# Side-chain substitutions in a minibinder against a Chitinophagaceae T9SS sorting domain protein

The target is a T9SS type A sorting domain-containing protein from Chitinophagaceae, possibly a single domain of it: MLDHVLNYPNPFTTRTTFWFDHNRPGQELQVNISIYTVTGKLVKTLRSTIISPGTRSNEVEWNGRDEYGSKIGRGVYIYRLSVRTSDGQQAHKMEKLYIL

The starting design is an 89-residue minibinder: DNYDEPRKVKDKDGETLVVLSKKQVKKLIKSKKIPQWLKEMLELQLEELGDSAKYFNVAPFLVAFENEDLGVPVTLENIDLDFVKSLIQ

Predicted complex (target, then binder):
């Protein structure tokens, strides 16, 4: 259901956009992206409800700030991108991102 | 001091951590009781920290697992260590 998960640009300085492929064109998708430090701290959760007319989405953007609005440091982070469909199916993918 | 058990500790900012040894993380990765996404998350953490860390905080990953996969409304503060130990057996 979920494939080709990435963020672009990567590395990034100010903003990045999350991309993924899916097999649910025209459906409402609940997208959750949780971003963690490699030391195991949650930095940010991005939540969005989208309707993707094709099989690829690029609608979720992140500005590199934590839940308090503070810019986080340079380095490697891990994120989990989760998609839940309207019929209750869910898929996850973990990837790394890099901040300059 | 029992370094072979999961432990709850507080960091400098008062956030509750659940710390595992590298051995315990490797056992958790092989557990049949956790979903594939959690195995992948732990593998990425282990890869990035590698030999530079003796202990690994997994608390927010456990919260996500219990809330989203198991439907149990835990928070960082009330993660049950006995449950965590049961995953590693």
């Amino acid at each position: 259901m979920l494939d080709h998960v990435l963020n672009y640009p990567n590395p990034f300085t100010t903003r990045t956009t999350f991309w993924f492929d899916h097999n649910r064109p025209g459906q409402e998708l609940q997208v959750n992206i949780s971003i963690y430090t490699v030391t195991g701290k949650l930095v940010k959760t991005l939540r969005s409800t989208i309707i993707s007319p094709g099989t690829r989405s690029n609608e979720v953007e992140w500005n590199g700030r934590d839940e308090y609005g503070s810019k986080i440091g340079r380095g490697v982070y891990i994120y989990r991108l989760s998609v839940r469909t309207s019929d209750g199916q869910q898929a996850h993918k973990m990837e790394k991102l890099y901040i300059l | 001091d029992n370094y072979d058990e999961p432990r709850k500790v507080k960091d400098k900012d008062g956030e509750t951590l659940v710390v595992l040894s590298k051995k315990q993380v490797k056992k958790l990765i092989k557990s049949k009781k956790i979903p594939q996404w959690l195995k992948e998350m732990l593998e990425l953490q282990l890869e990035e920290l590698g030999d530079s860390a003796k202990y690994f905080n997994v608390a927010p990953f456990l919260v996500a697992f219990e809330n989203e996969d198991l439907g149990v409304p835990v928070t960082l503060e009330n993660i049950d260590l006995d449950f965590v130990k049961s995953l590693i057996q």

The site comprises target strand residues Tyr36, Thr37, Val76, Ile78, Arg80, His92, Met94, Glu95 and Lys96, and the loop from Val38 to Leu42. The binder meets it mainly through helices 2 and 3. Every structure and outcome here is a computational prediction, with no experimental measurement. Each round alters the binder and is compared with the working design, the best so far.

## 1. E68Y

The binder's Glu68, in helix 3, forms a salt bridge with the target's Arg80. With tyrosine here, the design ranks far lower and has no reliable docked structure. Losing the negative charge is a likely cause, although the ring's bulk may contribute.

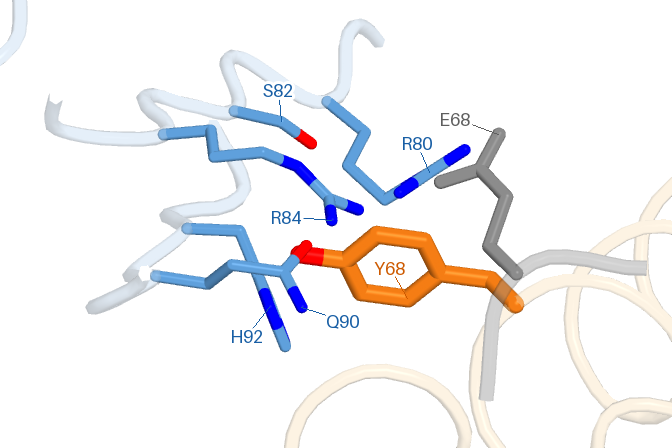
E68Y near the target's Arg80 and His92, with the old side chain gray, the new one orange and target residues blue. Throughout, dashed lines are the polar contacts of just the one model drawn; the text goes by what most predictions agree on, which may be fewer bonds.

## 2. E68R

Arginine replaces the same glutamate opposite the target's Arg80. The substitution is computed to be strongly unfavorable, and the binder again cannot be placed with confidence. Exchanging an attractive pair for two positive charges plausibly destabilizes the contact.

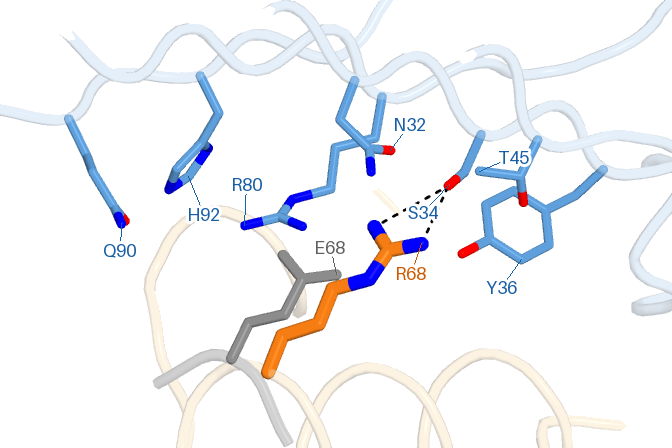
E68R with the target's Tyr36, Arg80 and His92.

## 3. A64V

Ala64, in helix 3, only grazes the target's Tyr36 and Arg80. The valine variant ranks much worse. No dependable binding arrangement emerges, suggesting too little room for a branched side chain, which also suits a helix less well.

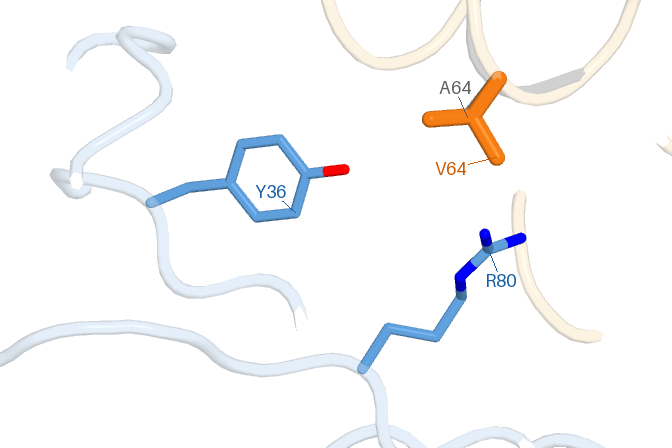
A64V, overlaid on the earlier design's pose, with the target's Tyr36 and Arg80.

## 4. L44M and F61Y

Leu44, in helix 2, rests against the target's Ile78, Met94 and Lys96, while Phe61, in helix 3, contacts its Tyr36. The double substitution ranks higher and becomes the working design. Met44 keeps leucine's partners and adds the target's Glu95, and Tyr61 reaches Gly40 as well as Tyr36. Flexible methionine may fit the strands better, or tyrosine's hydroxyl may usefully extend the ring, but their contributions cannot be separated.

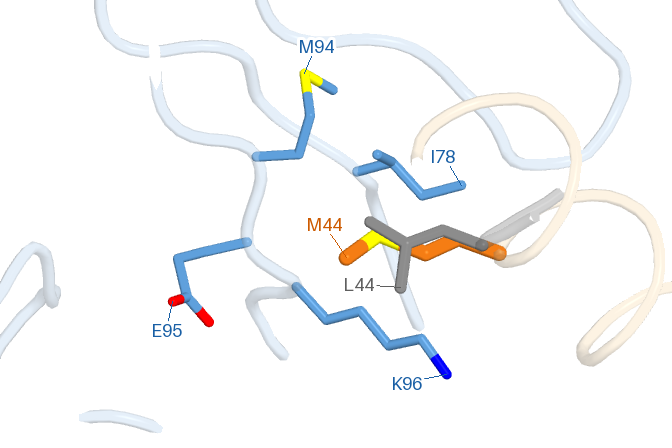
L44M with the target's Ile78, Met94, Glu95 and Lys96.

## 5. E48Y

Glu48, in helix 2, lies against the target's Val38, Val76 and Lys96, forming a salt bridge with the lysine. Tyrosine underperforms in silico. It retains both valines but loses Lys96, and a new bridge from the binder's Asp69 to the target's Arg80 apparently does not compensate.

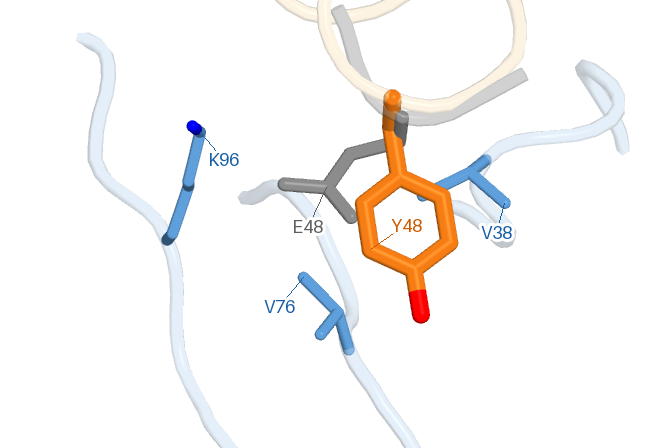
E48Y with the target's Val38, Val76 and Lys96.

## 6. W37D

Trp37, in helix 2, covers the target's Arg80, His92 and Met94. With aspartate, the design ranks far worse and lacks a credible docking position. A small acid could in principle pair with arginine, but probably cannot replace the indole's broad packing surface.

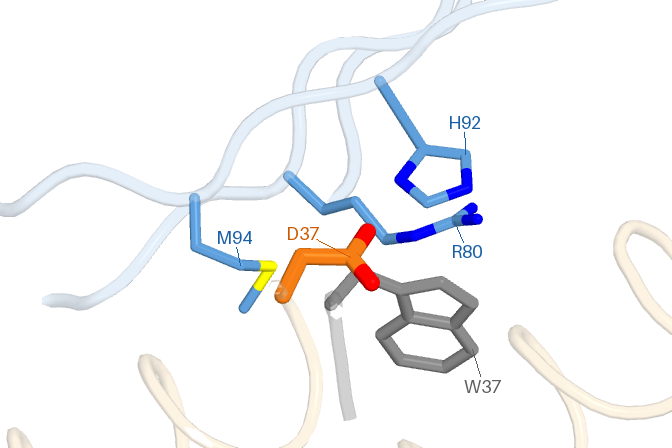
W37D with the target's Arg80, His92 and Met94.

## 7. P60A

Pro60, in helix 3, touches the target's Tyr36 and Gly40. The alanine variant is predicted to bind more tightly and is carried forward. Ala60 contacts only Tyr36, so added packing does not explain the gain. Alanine may instead let the helix settle more comfortably.

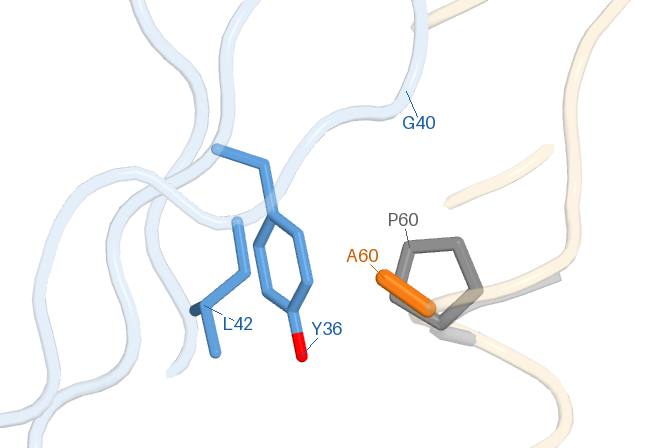
P60A with the target's Tyr36, Gly40 and Leu42.

## 8. N57R

Asn57, in strand 3, hydrogen-bonds to the backbone of the target's Gly40. Arginine ranks much lower. It lies against the target's Thr39, with a hydrogen bond between their backbones, and the binder's Gln45 also bonds to the Thr39 backbone. The target's Lys41 switches its salt bridge from the binder's Asp11 to Glu15. The long, positive side chain may force a less favorable arrangement around this loop.

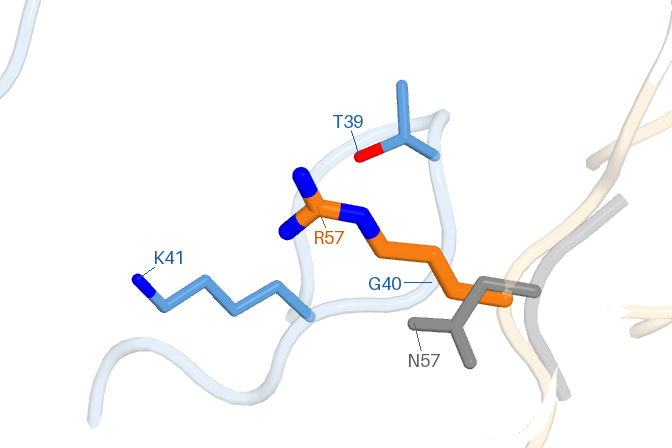
N57R with the target's Thr39, Gly40 and Lys41.

## 9. D51E

Asp51 sits in a binder loop without persistent target contact. Glutamate outperforms it in silico and joins the working design. Glu51 also makes no lasting contact, while the binder's Asn57 and Tyr61 both lose their interactions with the target's Gly40. The contacts do not explain the improvement.

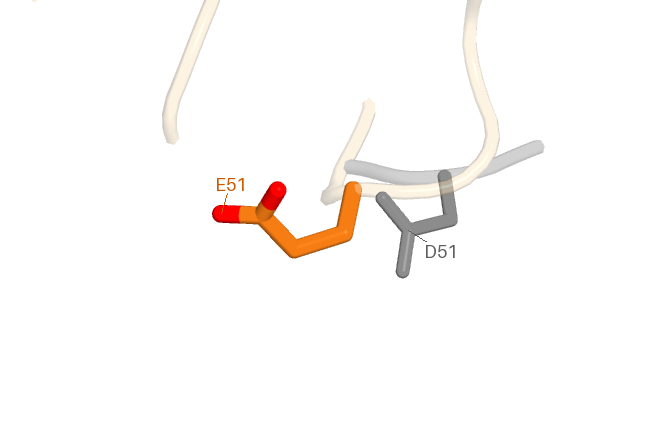
D51E, with no target residue near enough to be drawn.

## 10. E68A

Alanine replaces the glutamate that pairs with the target's Arg80. The result is computed to be strongly unfavorable. Ala68 scarcely reaches the arginine, which pairs instead with the binder's Asp69. Asn57 bonds to the target's Thr39 backbone and Tyr61 regains Gly40, but these do not rescue the design. Since alanine adds no bulk, the missing carboxylate is the likeliest cause.

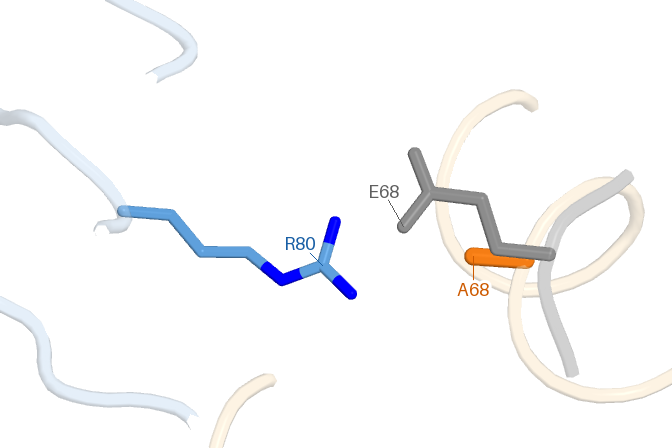
E68A with the target's Arg80.

## 11. W37Q and M41I

In helix 2, Trp37 contacts the target's Arg80, His92 and Met94, and Met41 contacts its Tyr36, Ile78 and Met94. This pair of substitutions ranks far lower, leaving the docking uncertain. Given round 6, losing the indole might suffice, so isoleucine's own effect remains unknown.

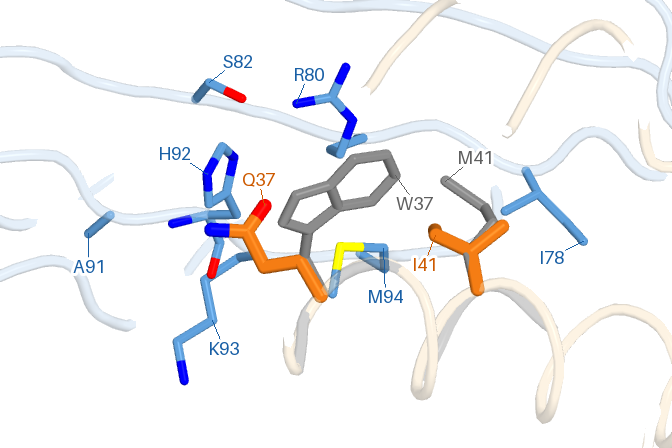
W37Q and M41I, overlaid on the earlier design's pose, with the target's Ile78, Arg80, His92 and Met94.

## 12. D11Q

Asp11, in strand 1, forms a salt bridge with the target's Lys41. The glutamine variant is predicted to bind more weakly. Gln11 makes no stable target contact, suggesting that charge holds this pairing together and a neutral amide is insufficient.

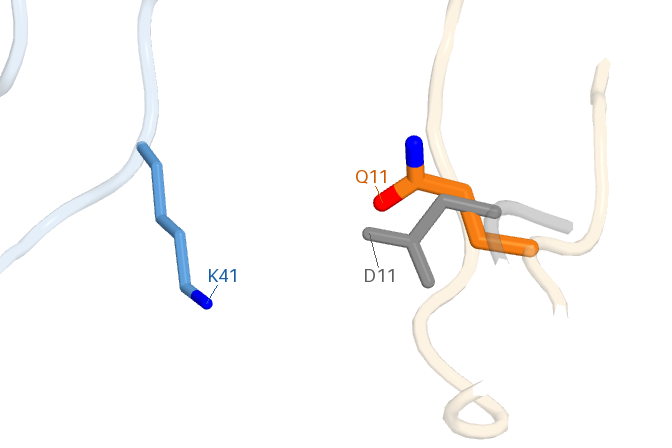
D11Q with the target's Lys41.

## 13. E48L

Glu48 now contacts the target's Val38 and Lys96, retaining the salt bridge. With leucine, the design ranks worse. Leu48 touches both residues and adds Val76 and Ile78, while the binder's Met44 loses Lys96 and Tyr61 regains Gly40. As with tyrosine, hydrophobic packing seems a poor exchange for the charge pair.

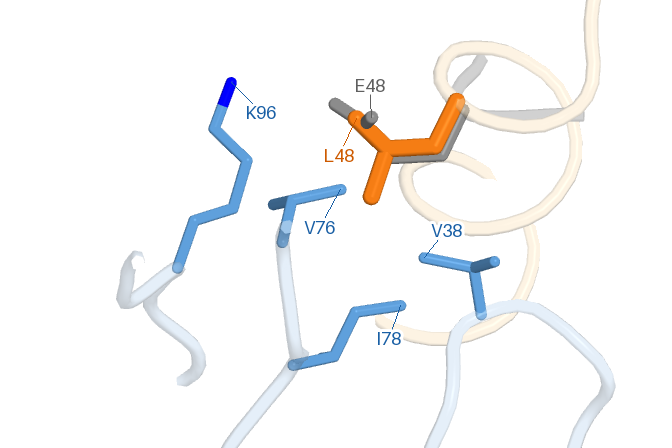
E48L with the target's Val38, Val76, Ile78 and Lys96.

## 14. E47H

Glu47, in helix 2, initially formed a salt bridge with the target's Lys96 but now only brushes it. Histidine leaves the ranking essentially unchanged and is not retained. His47 has no consistent target contact, and little is lost, presumably because the binder's Glu48 already pairs with the lysine.

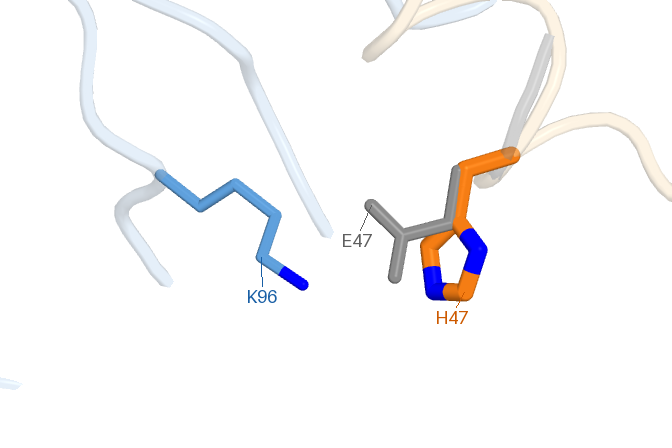
E47H with the target's Lys96.

## 15. E68N

Asparagine, a neutral amide, replaces the glutamate bridging to the target's Arg80. The variant ranks lower, though less severely than the others at this position. Asn68 makes only marginal contact with Arg80, and the binder's Tyr61 regains the target's Gly40. Polarity may soften the loss without replacing the charge.

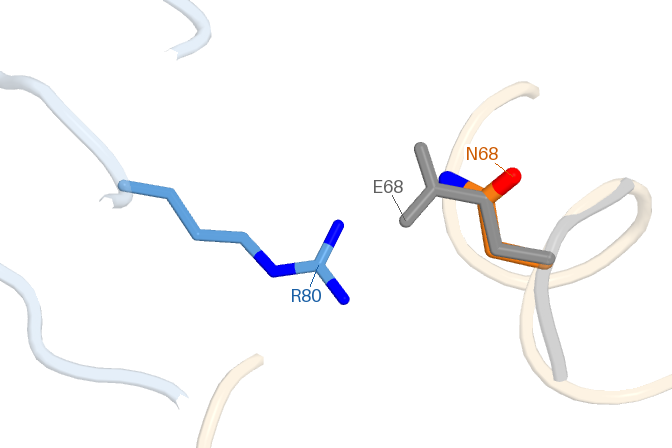
E68N with the target's Arg80.

## 16. Q45L

Gln45, in helix 2, lightly touches the target's Val38, Thr39, Gly40 and Ile78. Leucine is predicted to bind much more weakly. Leu45 packs against Val38, while the binder's Asn57 bonds to the target's Thr39 backbone and Tyr61 contacts Gly40. These gains do not explain the decline. Glutamine hydrogen-bonded to the Val38 backbone in the starting design, so a polar group may suit this loop better.

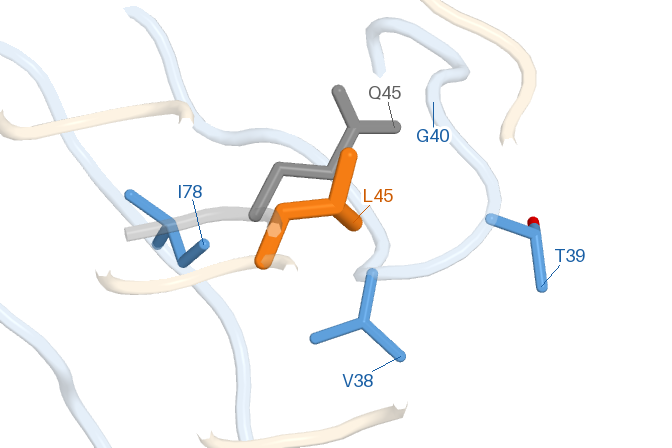
Q45L with the target's Val38, Thr39, Gly40 and Ile78.

## The final design and what the target favors

The best design combines L44M, F61Y, P60A and D51E. It ranks far higher than the start, with a confidently predicted interface.

Its sequence is: DNYDEPRKVKDKDGETLVVLSKKQVKKLIKSKKIPQWLKEMLEMQLEELGESAKYFNVAAYLVAFENEDLGVPVTLENIDLDFVKSLIQ

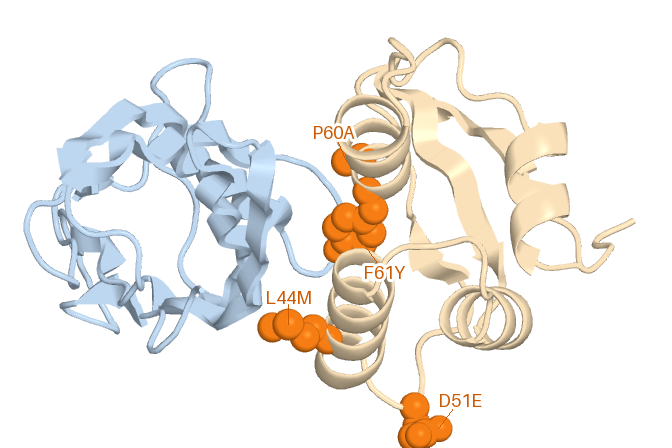
The final complex, with the target pale blue, the binder pale orange and side chains differing from the start as orange spheres.

The predictions favor a hydrophobic core with acids around it. The binder's Trp37 supplies a large aromatic surface over the target's Arg80, His92 and Met94, while Met41 and Met44 cover its Ile78 and Met94. The binder's Ala60 and Tyr61 meet the target's Tyr36, although Tyr61 and Met44 are supported only as a pair. Three binder acids match the target's positive charges: Glu68 with Arg80, Glu48 with Lys96 and Asp11 with Lys41. Glu68 appears the most sensitive, whereas nearby charge at position 47 seems dispensable. Glutamate is favored at binder position 51, for no evident structural reason.

The predictions argue against removing those three acids or replacing Trp37 with a smaller polar residue. They also favor keeping binder position 64 small, and retaining the amides Gln45 and Asn57 beside the target's loop rather than leucine and arginine, even when these add contacts.